Biochemist: The target is a DUF177 domain-containing protein from a Magnetococcales bacterium. Its site mixes greasy side chains with carboxylates, amides and lysines. How does a binder cover the former without stranding the polar groups away from water?

The target sequence: MTQDMTHEYTAVYKNDPFTVKFDVDKLKNGTYKIEGEVAPELWREACKQIKVAEGGRCSVDTVLKKAGGMLKFSGQITTTMMRECVRTLETFELTETYHFTEEVSLFDMEESEFMEVLQGQTLNMKDYFIQQIILYMTPYPIHPATLSAKEGEFDIKDGQEKRIQKEKEEKNPFSVLKGLKS

The starting minibinder, 69 residues long: MKAYNIFYLESNGSLIVFVSVLDDEISKEELKDIAYEVVDELKGEDPSIKDKKVKTRNFPKNRIKIRLR

Predicted structure:
């Protein structure tokens, strides 16, 4: 009511943003608002993909603009996740808000470091939001209570080494901590 | 060498790799070097994996996304 969203948007999706899918060939040029709380079942499934404990919540407030053979995707996602502290391995609740802008080409062209190209004809917003969450989420969460203690780089690395050992025991060969800060 | 974490996501037949570096002062050149090292290791373990463009545009400066398949 206090926002003049209908003047700016071709359509507004206000219910469950993880259910929104577009057939890009049929999608008219325009500006689309995609917002709302993710349904608990869909968020639980997403937490499995993100490899975090189930629980918490996710809300989305984003805009998709289609024009000139391009998709421009921007806005924010807010998550509350049950994260594992890298220092103590104890689970705690962490709320984060991610701000992003991304452009995706609809042209038949090769991807570059400056231009992502849509794979296929279907834009699945859940898949996009999950990728943004993984990209922006804090990779090394530390429980706020432990941050008040004077910490050295060693304490953070010790928790990371325990996490790496746990991942190796779960037979995940691609999750490996490499190198040291110079 | 910089310490980094790797996250793997299978999505619609694609393998997407996310690299997060501890040092938030890392240069984009150093970040790309790490990403290519990660890709080289994965190709050694799975020869069917081919190089893909590395995307750093509009990402946090200490994160990178790579689509491999």
């Amino acid at each position: 009511m206090t926002q003049d969203m209908t003047h700016e948007y071709t359509a507004v999706y206000k219910n469950d943003p993880f259910t929104v899918k577009f057939d890009v060939d049929k999608l008219k040029n325009g500006t689309y608002k995609i917002e709302g709380e993710v349904a608990p079942e869909l968020w639980r499934e997403a937490c499995k993909q993100i490899k975090v404990a189930e629980g918490g919540r996710c809300s989305v407030d984003t805009v998709l603009k289609k024009a000139g053979g391009m998709l421009k995707f921007s806005g924010q996602i807010t998550t509350t996740m049950m994260r594992e502290c890298v220092r103590t391995l104890e689970t705690f609740e962490l709320t984060e808000t991610y701000h992003f802008t991304e452009e995706v080409s609809l042209f038949d062209m090769e991807e570059s470091e400056f231009m992502e190209v849509l794979q296929g004809q279907t834009l699945n917003m859940k898949d996009y939001f999950i990728q943004q969450i993984i990209l922006y989420m804090t990779p090394y969460p530390i429980h706020p209570a432990t941050l008040s203690a004077k910490e050295g780089e060693f304490d953070i690395k010790d928790g990371q080494e325990k996490r790496i050992q746990k991942e190796k025991e779960e037979k995940n060969p691609f999750s490996v901590l490499k190198g040291l800060k110079s | 060498m910089k310490a980094y974490n790797i996250f793997y996501l299978e999505s619609n037949g694609s393998l997407i790799v996310f690299v997060s570096v501890l040092d938030d002062e890392i240069s984009k050149e150093e970040l790309k070097d790490i990403a290519y090292e990660v890709v080289d290791e994965l190709k050694g373990e799975d020869p069917s994996i081919k190089d893909k463009k590395v995307k750093t545009r509009n990402f946090p400066k200490n994160r990178i996304k790579i689509r491999l398949r």

Structural biologist: We can follow that by comparing each step with the reference, the best design so far. All structures and binding effects here are computed, not measured.

Biochemist: What does Phe7Val do in the binder's first strand?

Structural biologist: Predicted affinity falls. Phe7 rests against target Ile50, Lys51 and Ile134, whereas valine reaches only Ile134 and the binder shifts. It is probably too short to span that patch.

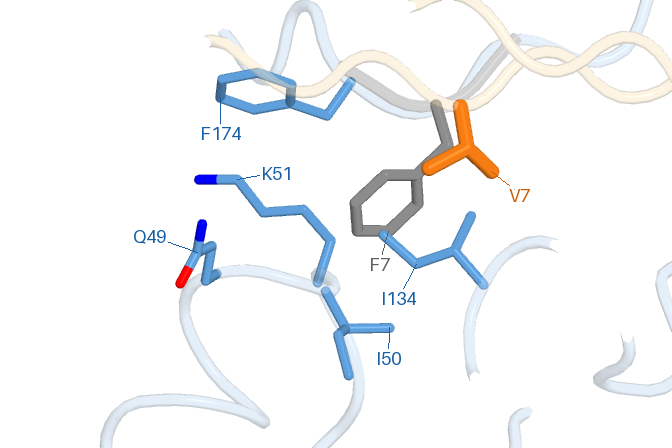
Phe7Val near target Ile50, Lys51 and Ile134, with the old side chain gray, the new orange and target residues blue. These views use one predicted model apiece and draw its polar contacts as dashes; the text follows the consensus of the predictions, so the two can differ.

Biochemist: And Phe7Thr + Asn12Tyr + Phe18Leu?

Structural biologist: The calculation strongly disfavors it and finds no reliable placement. Gone are the Phe7 ring, the loop asparagine that hydrogen-bonds to target Asp127, and the second-strand ring covering target Gln131, Ile134 and Leu135. Any of these losses could matter.

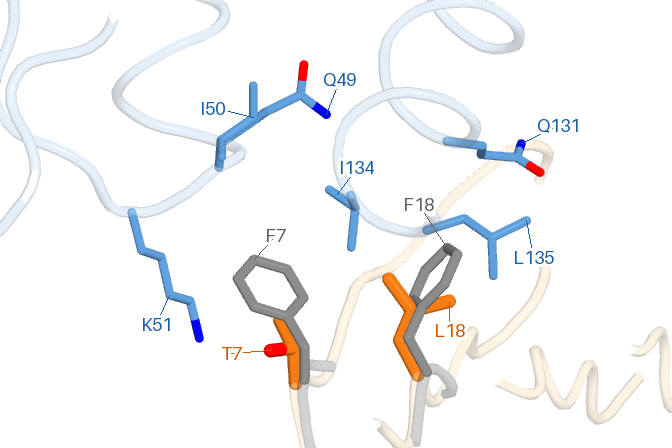
Phe7Thr and Phe18Leu, overlaid on the reference pose, near target Ile50, Ile134 and Leu135.

Biochemist: What about Tyr8Leu, in the first strand?

Structural biologist: It is predicted to be very damaging. No dependable complex emerges, although Tyr8 only grazes target Ser175. The contacts don't explain this.

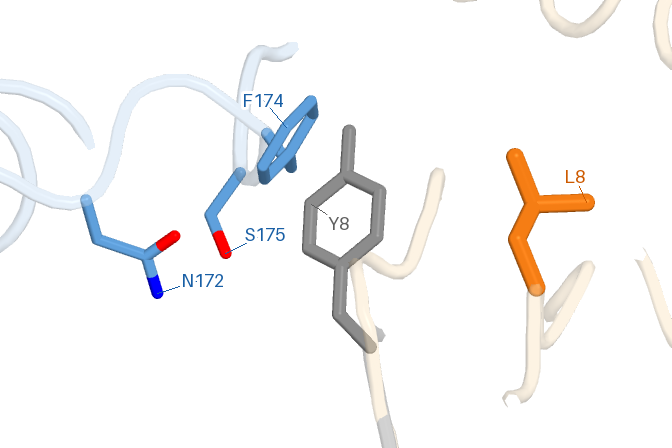
Tyr8Leu, overlaid on the reference pose, near target Phe174 and Ser175.

Biochemist: How does Lys65Leu fare, in the fourth strand?

Structural biologist: Predicted affinity falls sharply, leaving the binding mode uncertain. Lys65 forms a salt bridge with target Glu116 and a hydrogen bond with target Gln131. Leucine can make neither, which plausibly accounts for the drop.

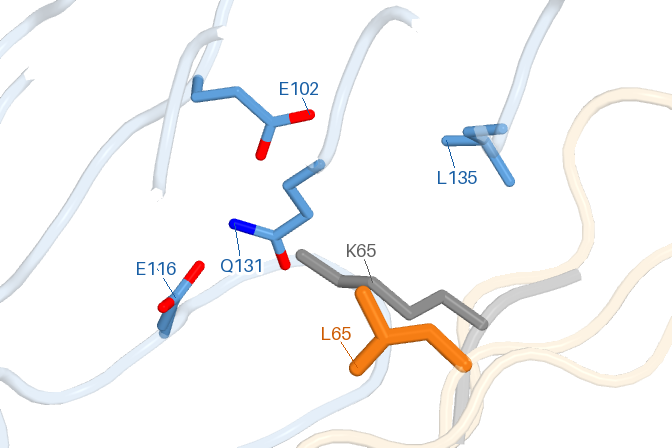
Lys65Leu with target Glu102, Glu116, Gln131 and Leu135.

Biochemist: Ile6Met + Glu41Trp + Phe59Ile?

Structural biologist: The modelled interaction gets much weaker. Binder positions 6, in the first strand, and 41, in the helix, only brush the target's tail before and after. Third-strand position 59 keeps touching target Leu135. The binder moves and its Asn12 loses target Asp127, but no single change can be blamed.

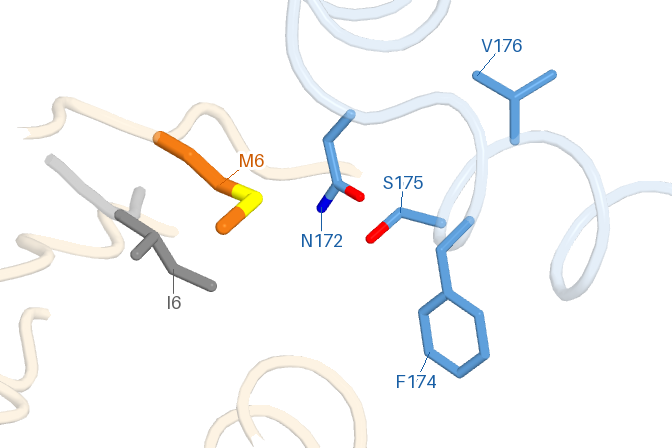
Ile6Met near target Asn172, Phe174, Ser175 and Val176.

Biochemist: What happens with Ile16Leu, in the second strand?

Structural biologist: Predicted affinity rises, and this becomes the reference. Both isomers lie against target Gln131, but the binder resettles, gaining hydrogen bonds to target Tyr140, Gln119 and Glu113 while giving up contacts that include one to Asp127. Moving the branch point away from the backbone may let the sheet sit differently.

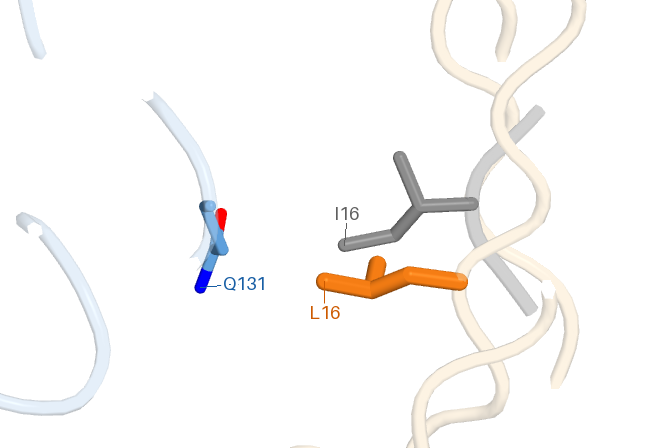
Ile16Leu beside target Gln131.

Biochemist: With Leu16 in place, what about Ser11Gln + Asn58Ile + Phe59Tyr?

Structural biologist: The modelled interaction gets stronger, so all three are carried forward. In the first strand, Ser11 hardly reaches target Gln131; the longer glutamine hydrogen-bonds to it and leans on target Asp127. In the third strand, Ile58 gives up asparagine's hydrogen bonds to target Thr101 and Tyr136, while Tyr59 keeps the ring against target Glu102 and Leu135. Gln11 is a tempting explanation, but its effect isn't isolated.

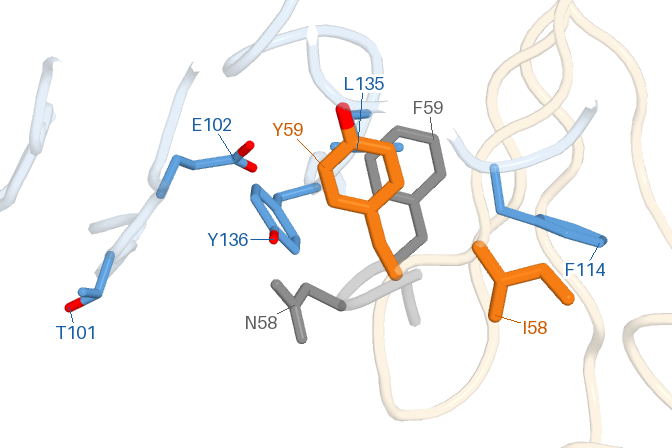
Phe59Tyr and Asn58Ile with target Thr101, Glu102, Leu135 and Tyr136.

Biochemist: And Tyr8His?

Structural biologist: It is predicted to be tolerated, with no clear gain, so the reference stays. Tyr8 now skims target Lys51 and Leu177, and histidine has no lasting partner. Given leucine's result, a flat ring may suit this position, though the two changes occur in different backgrounds.

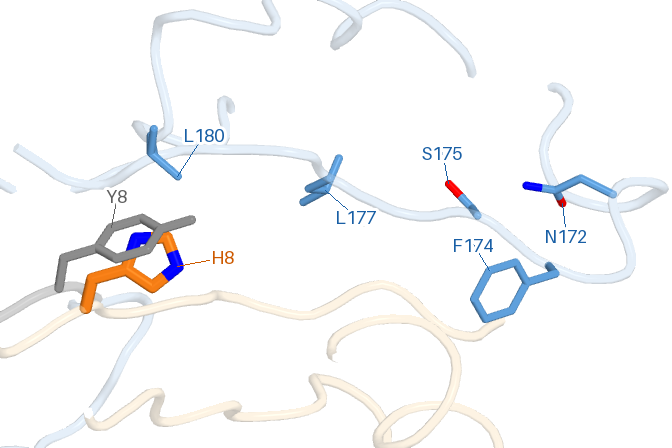
Tyr8His near target Phe174, Ser175 and Leu177.

Biochemist: What does Gln11Asn + Phe18Ser + Arg67Leu do?

Structural biologist: It is expected to reduce affinity greatly, and no trustworthy pose results. It shortens the amide reaching target Gln131, strips the ring from target Ile134 and Leu135, and replaces a fourth-strand arginine lying against target Gln119. Lost hydrophobic cover is one possible cause among several.

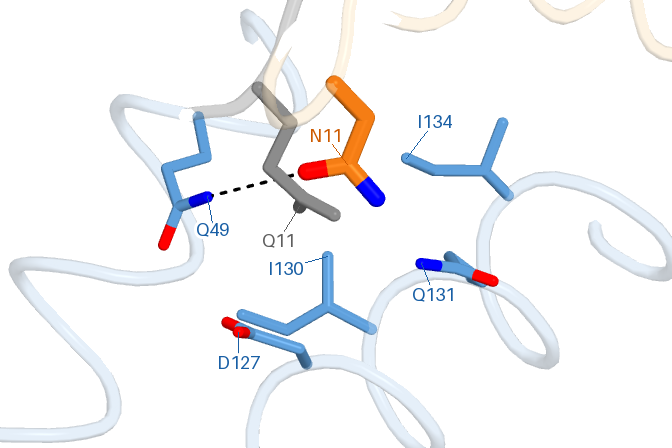
Gln11Asn with target Asp127, Ile130 and Gln131.

Biochemist: Met1Ser, at the binder's amino terminus?

Structural biologist: The calculation favors it, and Ser1 joins the reference. Neither residue holds on to the target, so direct contacts offer no explanation. As the pose adjusts, binder Lys65 gains a salt bridge to target Glu102, and binder Arg63 loses a hydrogen bond to the backbone of target Met137.

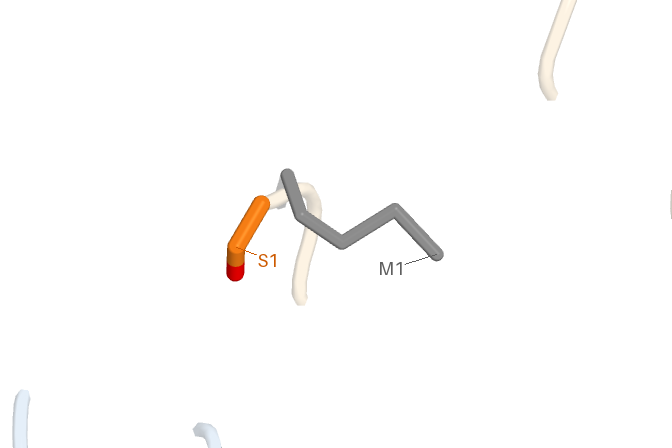
Met1Ser, with the old binder overlaid on the new pose and no target residue close enough to draw.

Biochemist: How about Lys32Arg + Lys55Asn + Arg57Lys?

Structural biologist: Predicted affinity is about level, and none is kept. From the helix, Arg32 gains a salt bridge to target Glu113. In the third strand, Asn55 trades a bridge to target Asp108 for contacts with target Glu111 and Ser112. Lys57 still pairs with target Glu102 but loses arginine's packing against target Phe114 and Met115. Gains and losses may cancel.

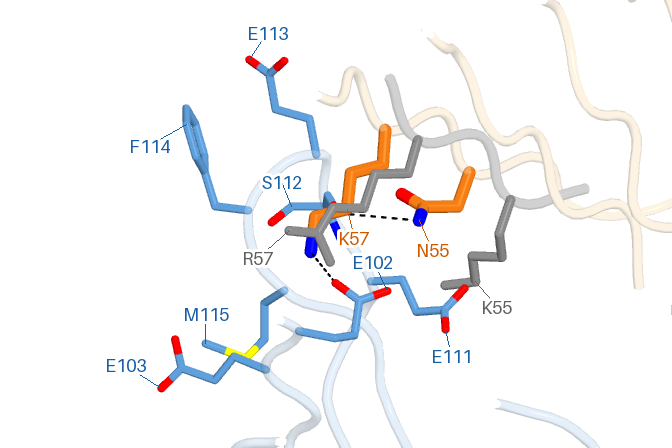
Arg57Lys and Lys55Asn with target Glu102, Glu111, Ser112 and Phe114.

Biochemist: And Lys32Arg alone?

Structural biologist: The calculation is essentially indifferent, so Lys32 stays. Lysine has no stable partner, and arginine here only brushes target Glu113, suggesting a peripheral position.

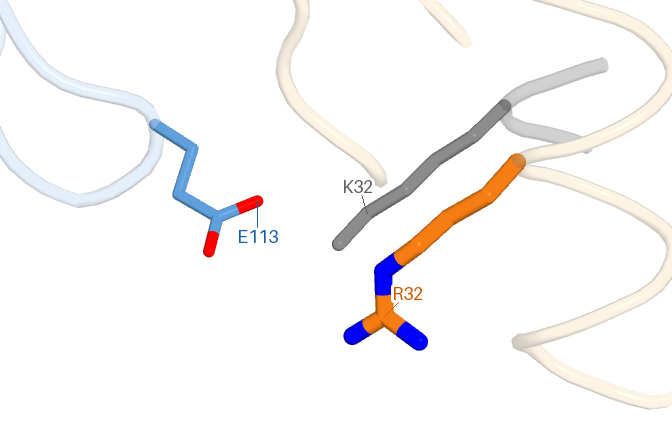
Lys32Arg near target Glu113.

Biochemist: What about Tyr4Lys, early in the first strand?

Structural biologist: The modelled interaction is about as strong as before, and the reference stands. Tyrosine makes glancing contact with target Tyr140 and Ile164, lysine with Tyr140 alone, so there seems little to lose.

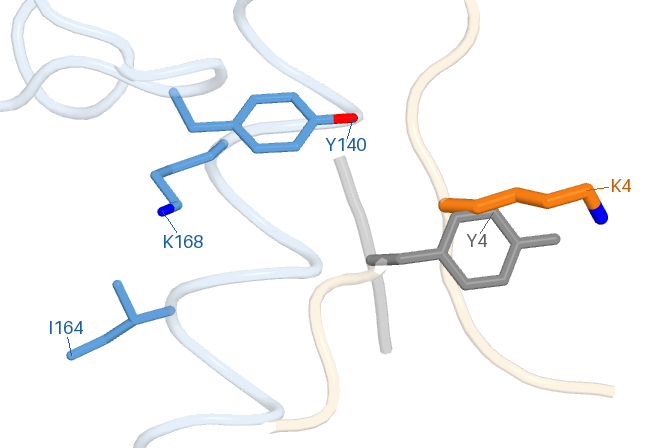
Tyr4Lys near target Tyr140, Ile164 and Lys168.

Biochemist: Phe7Ala + Ser20Gln + Arg57Lys?

Structural biologist: Predicted affinity falls steeply. Ala7 keeps target Ile134 and picks up Phe174, but loses Ile50, Lys51 and Met137. Second-strand Ser20 sits against target Pro139, which glutamine scarcely meets. Lys57 switches from target Glu102 to Glu116 and leaves Phe114 and Met115. Losing Phe7 probably contributes, since valine alone is also disfavored there.

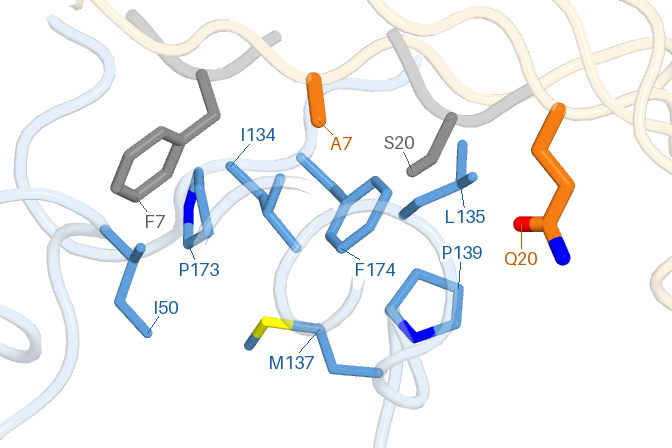
Phe7Ala and Ser20Gln with target Ile50, Ile134, Met137 and Pro139.

Biochemist: What comes of Gln11Ala + Arg63His + Lys65Ser?

Structural biologist: It is predicted to be severely damaging, with no credible docking arrangement. Alanine cannot make Gln11's side-chain hydrogen bonds, and serine cannot replace Lys65's salt bridges to target Glu102 and Glu116. Fourth-strand Arg63 lies along target Leu135 and Tyr136 and bonds to the Leu135 backbone, which histidine may not reach. The three effects can't be separated.

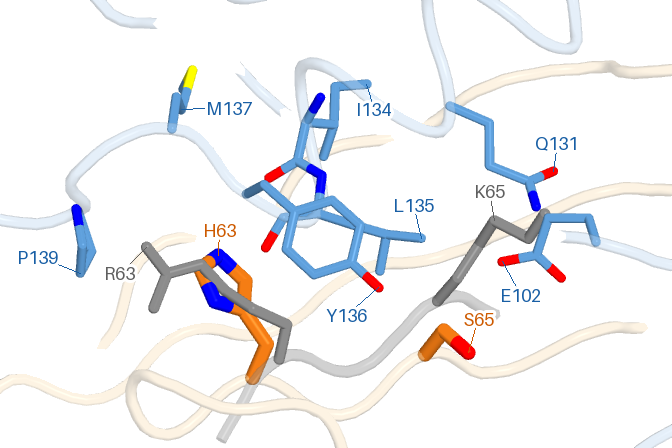
Arg63His and Lys65Ser with target Glu102, Gln131, Leu135 and Tyr136.

Biochemist: And Ile6Val?

Structural biologist: Predicted affinity hardly moves, so Ile6 remains. It only grazes target Lys168, and valine makes no persistent contact, consistent with a minor role at the interface.

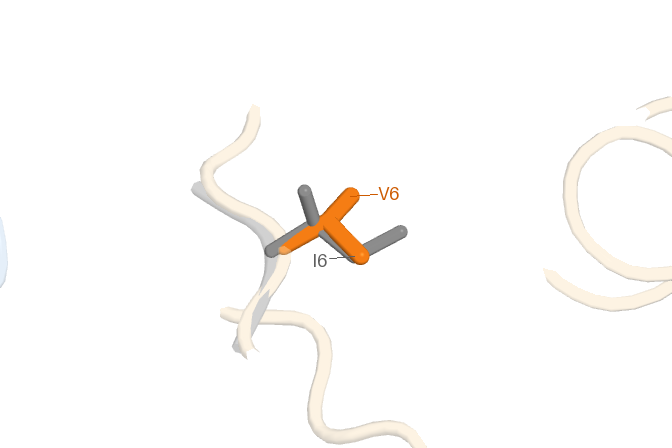
Ile6Val, with the old binder overlaid on the new pose and no target residue near enough to show.

Biochemist: Which design comes out best overall?

Structural biologist: The one carrying Met1Ser + Ser11Gln + Ile16Leu + Asn58Ile + Phe59Tyr. The calculation favors it far above the start and models its interface with confidence.

Its sequence: SKAYNIFYLEQNGSLLVFVSVLDDEISKEELKDIAYEVVDELKGEDPSIKDKKVKTRIYPKNRIKIRLR

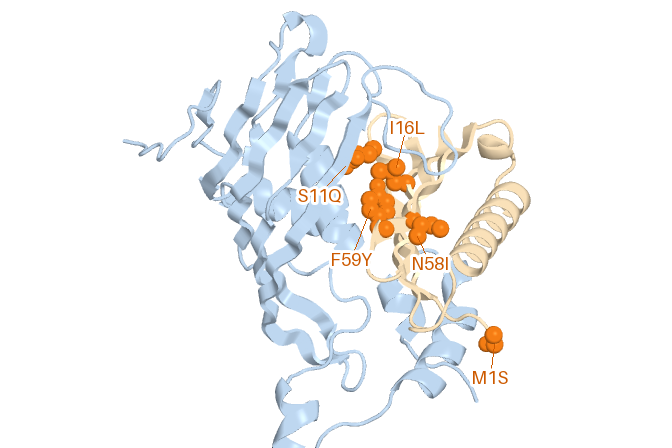
The whole final complex, target pale blue and binder pale orange, with side chains that differ from the start as orange spheres.

Biochemist: So what does this target want from a binder?

Structural biologist: The predictions favor a sheet with a hydrophobic center and long polar side chains around it. Binder Phe7 spans target Ile50, Lys51, Ile134 and Met137, while binder Phe18 covers target Gln131, Ile134 and Leu135. Against target Gln131, leucine is preferred to isoleucine at binder position 16.

Around that center, the models favor a positive charge at binder position 65, pairing with target Glu102 and Glu116. Binder Gln11 offers an amide to target Gln131, binder Arg63 reaches the target backbone, and binder Tyr59 combines ring packing with a hydrogen bond to target Glu102. The evidence for these three, and for Phe18, comes only from combined changes. Serine is favored over methionine at position 1, for no evident contact reason.

The calculations argue against shrinking Phe7, replacing Lys65 with an uncharged side chain, or putting leucine at binder position 8. They leave room for lysine at 4, valine at 6, histidine at 8 and arginine at 32, though none is expected to enhance affinity.